The target is the flagellar transcriptional regulator FlhD from Cupriavidus.

Target sequence: MTKPGQREDRMEHATPAGTAAEETASDLVGESLREITDLNLSYLLLVQRLMRENEPEALFRLGIERKVGRVLAALTPQQMVALARSNLVLCRFRLEDSMLVAALTGAEPLHALQNMHAAIVMAAQRG

Starting nanobody: DVQLVESGGGLVQPGGSLRLSCAASESLFSIISLAWYRQGPGEQRELVAVIVSTGLTGYADSVKGRFTISRDNAKNMVYLLMSNLRPEDTAVYYCNRVGSEPWGQGTQVTVSS

Every structure and outcome here is a model's prediction, and none comes from an experiment.

The first round swaps V to K at position 52, in the binder's CDR2 (numbering runs sequentially along each chain). The valine rests against the target's L41, S42 and L45. In the lysine variant, predicted recognition of the target is far poorer. It cannot be placed reliably on FlhD, plausibly because a long, charged side chain fits badly against two leucines. V52 stays.

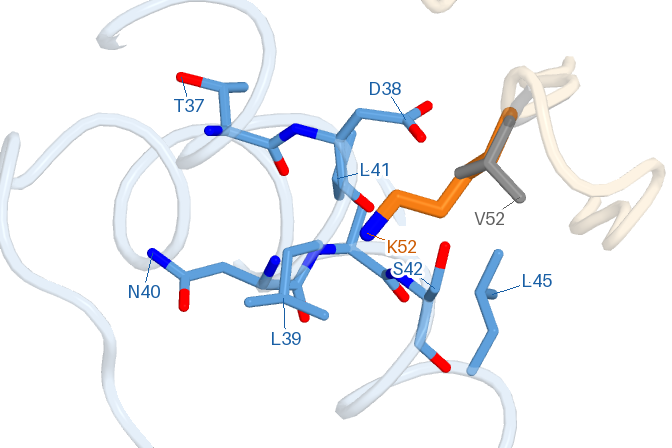
V to K at position 52, overlaid on the earlier pose, with the old side chain gray, the new one orange and target residues, including L41, S42 and L45, blue. These views use one predicted model apiece and draw its polar contacts as dashes; only those that persist from model to model count as bonds in the text.

Round two swaps L to V at position 28 in CDR1, where the leucine leans on the target's E31. The variant's modelled grip is about as tight as before. The shorter valine makes no consistent target contact, which suggests that the contact with E31 is worth little in this setting. L28 is kept.

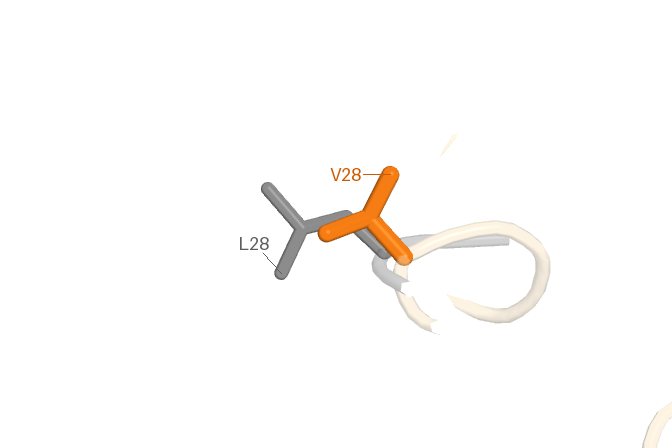
L to V at position 28, with the old binder overlaid on the new pose and no target residue near enough to draw.

Next comes G to V at position 99 in CDR3, whose glycine makes a backbone hydrogen bond to the target's R85. Predicted affinity is maintained. V99 lies against the target's L33, R34 and T37, and the binder's V98 takes over the bond to R85. The contacts seem to rearrange without a net gain, and the swap is not carried forward.

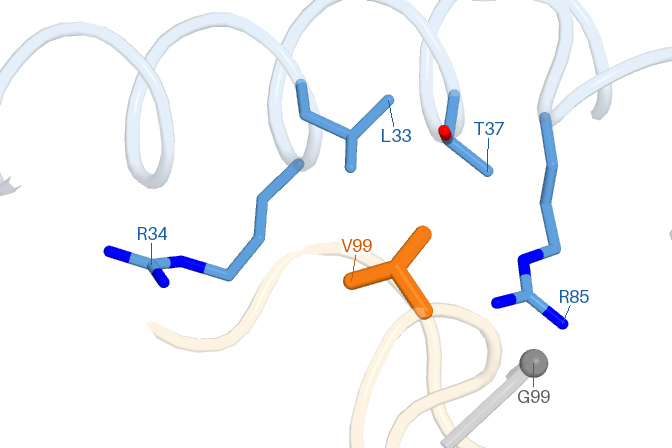
G to V at position 99, with the target's L33, R34, T37 and R85.

Round four swaps V to R at position 52, again replacing the valine that sits on the target's L41, S42 and L45. The prediction is that binding deteriorates sharply. No dependable pose emerges, and as with lysine, both length and charge could be responsible.

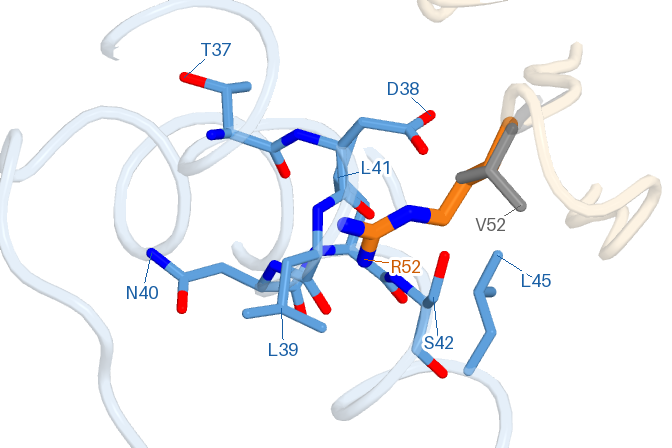
V to R at position 52, overlaid on the earlier pose beside the target's D38, L41, S42 and L45.

Round five tries V to L at position 52, facing that same patch. Computed affinity falls far below that of the best design so far, and the binder again has no well-defined placement. Leucine is hydrophobic and only one carbon larger, so charge cannot be the whole explanation. The site appears sensitive to size or branching.

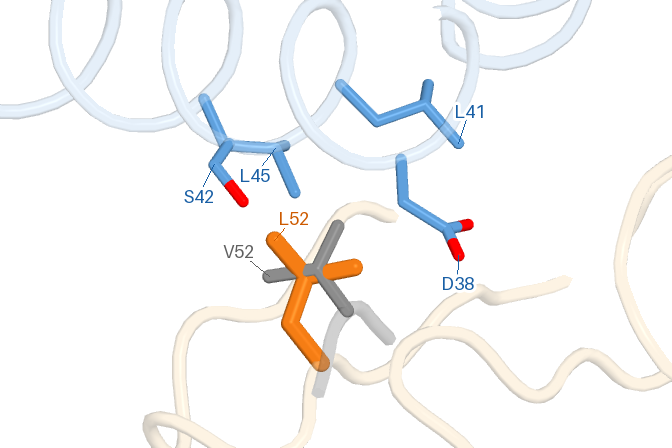
V to L at position 52, with the target's D38, L41, S42 and L45.

Round six swaps V to Q at position 52, offering a neutral amide to the three target residues that valine touches. In this variant, modelled recognition is much poorer, with no trustworthy pose to inspect. All four replacements are longer than valine and lack its beta branch, so a snug steric fit is the simplest inference. The starting nanobody remains the best design so far.

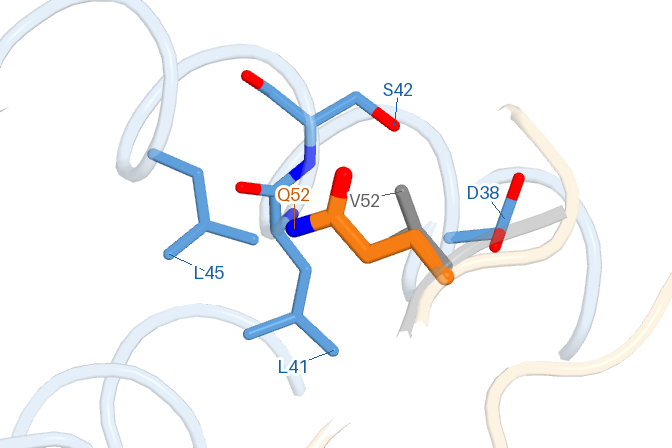
V to Q at position 52, overlaid on the earlier pose beside the target's D38, L41, S42 and L45.

Round seven pairs I to R at position 31 in CDR1 with Y to V at position 59 in CDR2. The isoleucine lies against the target's E35, while the tyrosine grazes its P77. The predicted grip is tighter than before, and both swaps are carried forward. R31 only brushes the target's D38, and V59 its P77. Elsewhere, the binder's V98 gains contact with the target's T37, and framework residue L47 leaves the target's V81. Arginine may suit this acidic stretch of helix, but the contacts explain little, and neither swap can be credited alone.

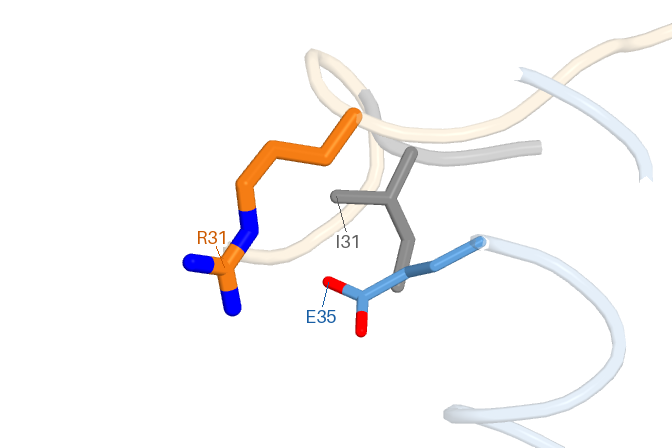
I to R at position 31, with the target's E35.

Round eight swaps T to S at position 57, a CDR2 residue at the fringe of the target's L45. Relative to the best design so far, expected affinity is maintained. Serine makes the same glancing contact, so the missing methyl probably contributes little. T57 stays.

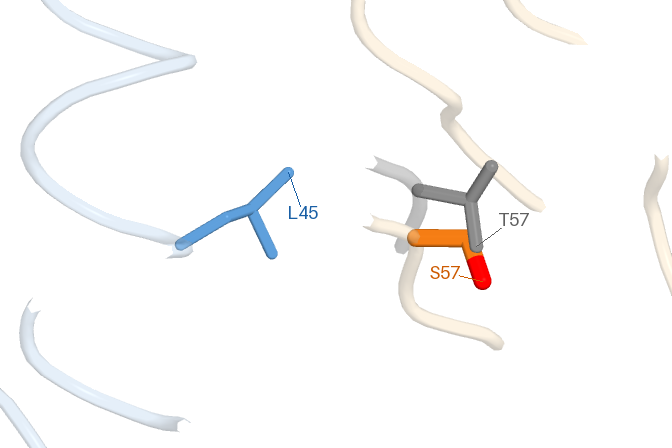
T to S at position 57, with the target's L45.

Round nine swaps S to Y at position 33 in CDR1. The serine hydrogen-bonds to the target's D38 through both backbone and side chain. Here predicted binding deteriorates badly, and the variant finds no convincing placement. An aromatic ring probably cannot fit where the small hydroxyl meets the aspartate.

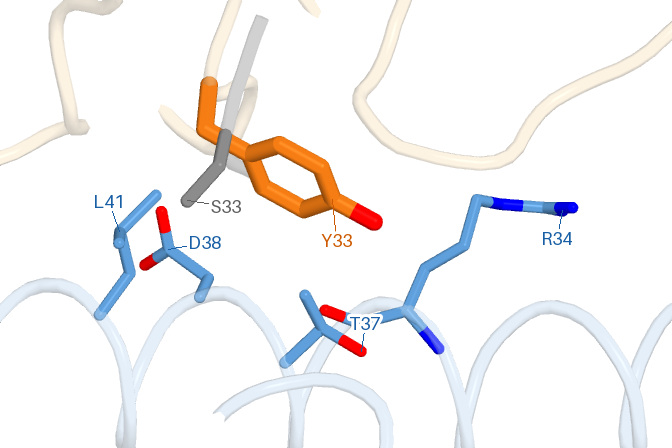
S to Y at position 33, with the target's R34, T37, D38 and L41.

Round ten swaps V to W at position 59, where valine just reaches the target's P77. Computed affinity is diminished against the best design so far. Tryptophan still only skims P77, and the binder's V98 loses the target's T37. The bulk may shift the binder without adding useful contact, so V59 is kept.

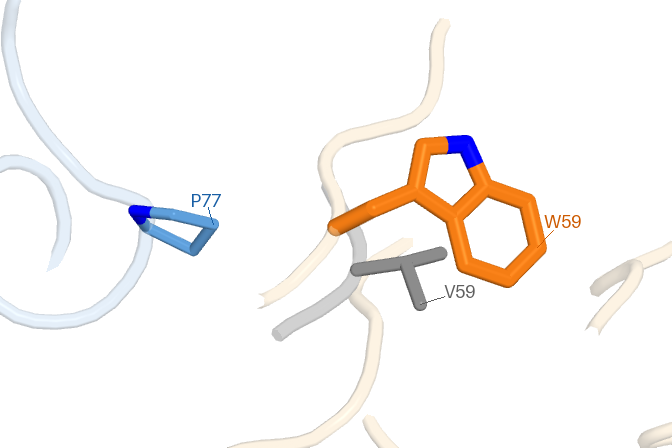
V to W at position 59, with the target's P77.

Round eleven swaps S to N at position 100, a CDR3 residue in faint contact with the target's R34. In the asparagine variant, predicted recognition is intact. Its contact with R34 is just as faint, so the amide apparently finds nothing more to do. S100 stays.

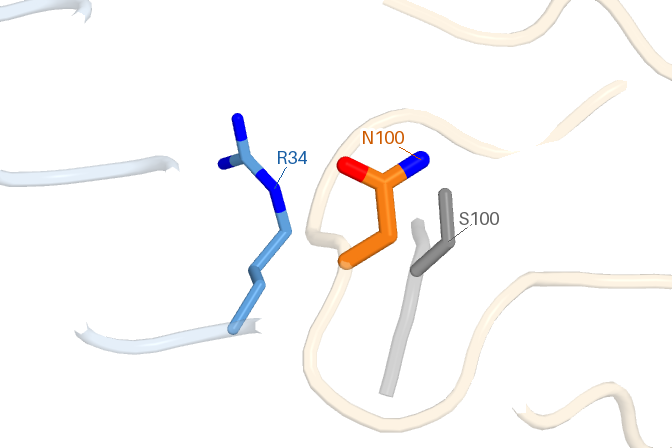
S to N at position 100, with the target's R34.

Round twelve swaps G to S at position 58 in CDR2, where glycine lightly touches the target's L45 and P77. The modelled grip tightens, and the swap joins the best design so far. Serine settles against P77, and I suspect its small side chain fills a gap that glycine leaves open.

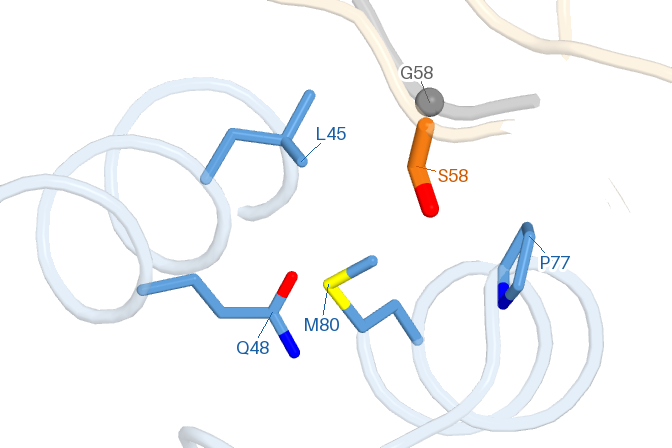
G to S at position 58, with the target's L45, Q48, P77 and M80.

Round thirteen swaps R to N at position 97 in CDR3. This arginine forms salt bridges with the target's E31 and D38, but also presses against the target's positively charged R34. Predicted affinity increases, and the swap is kept. N97 stays against R34 and now hydrogen-bonds to it. In CDR1, L28 gains contact with the target's E31 and E35, and R31 with E35, while the binder's V98 lets go of the target's T37 and L41. Trading repulsion for a hydrogen bond, with CDR1 better seated, seems to outweigh the lost salt bridges.

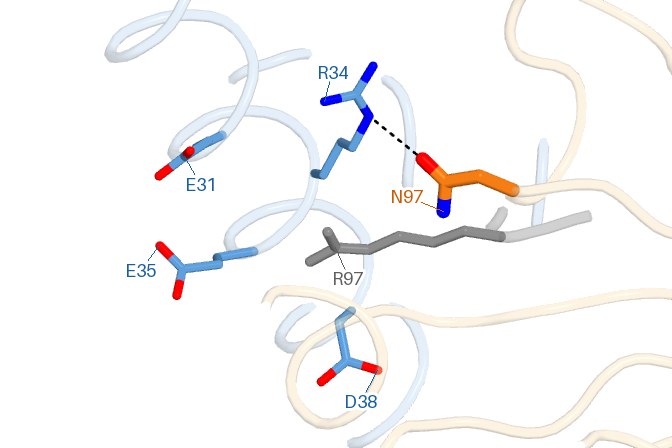
R to N at position 97, with the target's E31, R34, E35 and D38.

Round fourteen swaps S to Y at position 58, replacing the serine that rests on the target's P77. The modelled result is that binding deteriorates. Tyrosine reaches both P77 and M80 of the target, the binder's D1 gains a salt bridge to R34, and its V98 regains L41. However, the binder's L28, L47 and V52 lose the target's E35, Q78 and L45, respectively. The ring probably overfills the gap and tilts the binder, so S58 stays.

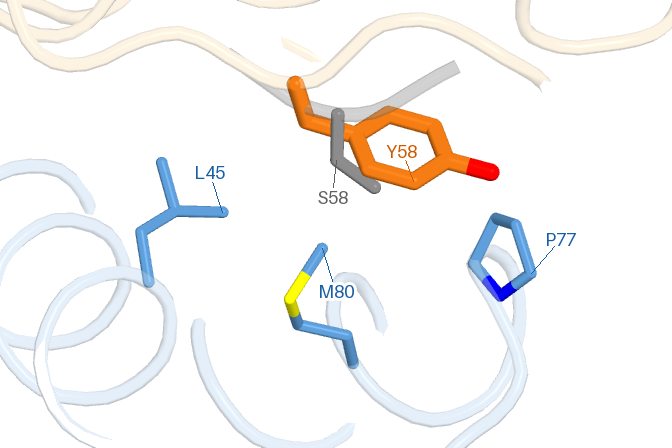
S to Y at position 58, with the target's L45, P77 and M80.

Round fifteen combines R to I at position 31 with S to K at position 53 in CDR2. By now the arginine lies against the target's E35 and forms a salt bridge with it, while the serine makes backbone and side-chain hydrogen bonds to the target's D38. Expected affinity is diminished, and neither swap is kept. I31 has no stable partner, and K53 scarcely reaches D38. The binder's L28 loses the target's E31 and E35, and its L47 trades the target's Q78 for V81. The lost salt bridge and hydrogen bonds could both matter, but this pair cannot separate them.

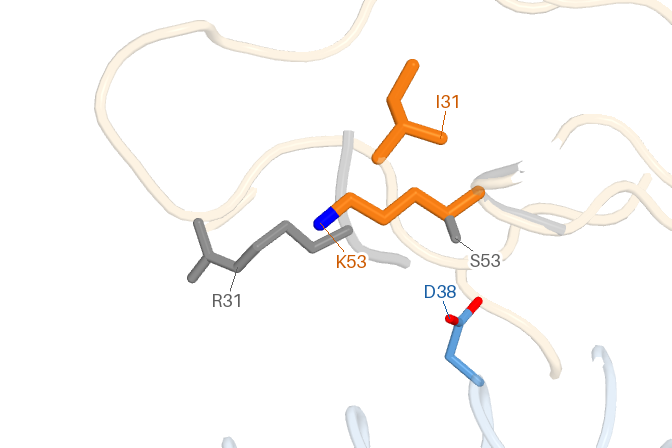
R to I at position 31 and S to K at position 53, with the old binder overlaid on the new pose beside the target's D38.

Round sixteen swaps S to Y at position 33 again, now with S58 and N97 present and the serine still bonded to the target's D38. In this variant, predicted recognition is poorer. Tyrosine keeps the backbone bond and lies against the target's T37 and L41, but the side-chain bond is gone. The binder's L47 gains the target's V81, while its N97 no longer rests against R34 and its S100 loses a hydrogen bond to R85. As before, the ring seems a poor substitute for the small hydroxyl, and S33 stays.

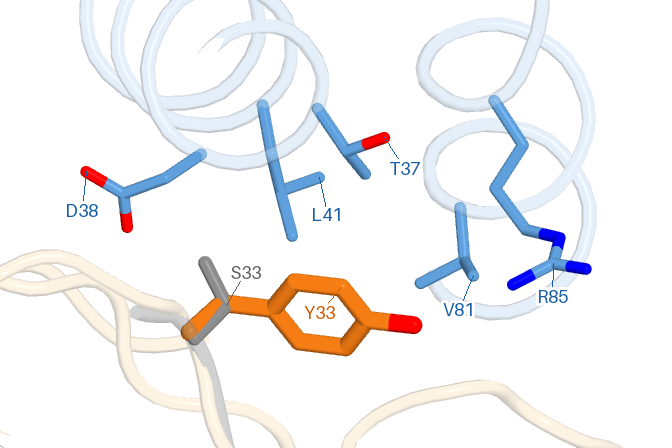
S to Y at position 33, with the target's T37, D38, L41, V81 and R85.

The overall best is the design from round thirteen, carrying I to R at position 31, G to S at position 58, Y to V at position 59 and R to N at position 97. It is predicted to bind far better than the starting nanobody, with moderate confidence in the modelled interface.

Final nanobody: DVQLVESGGGLVQPGGSLRLSCAASESLFSRISLAWYRQGPGEQRELVAVIVSTGLTSVADSVKGRFTISRDNAKNMVYLLMSNLRPEDTAVYYCNNVGSEPWGQGTQVTVSS

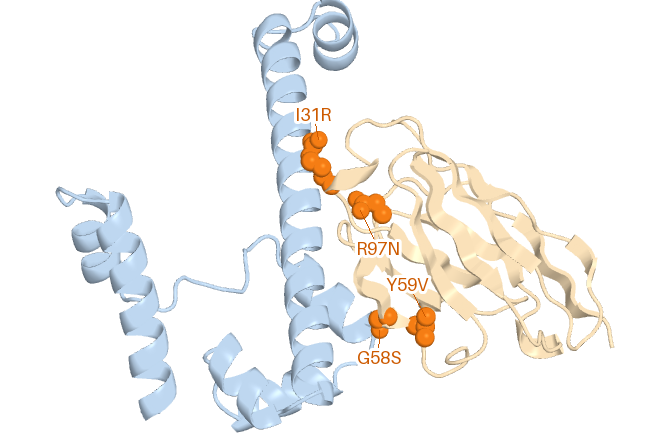
The whole final complex, with the target pale blue, the binder pale orange and the side chains that differ from the start as orange spheres.

Against FlhD, the predictions favor small side chains at the centre of the interface: the binder's S33 and S53 to hydrogen-bond with the target's D38, and a compact V52 against its L41, S42 and L45. Alongside, the binder's L56 covers the target's L45 and L46, and a small S58 meets its P77. They also favor a neutral hydrogen-bonding partner at binder position 97, facing the target's R34, and possibly a positive residue at 31 for E35, though that swap is never tested alone. The binder's V98 and S100 add hydrogen bonds to the target's R85, while the modest swaps at binder positions 28, 57, 99 and 100 change little. The predictions argue against longer side chains at 52, large aromatic rings at 33, 58 or 59, and a positive charge pressed against the target's R34.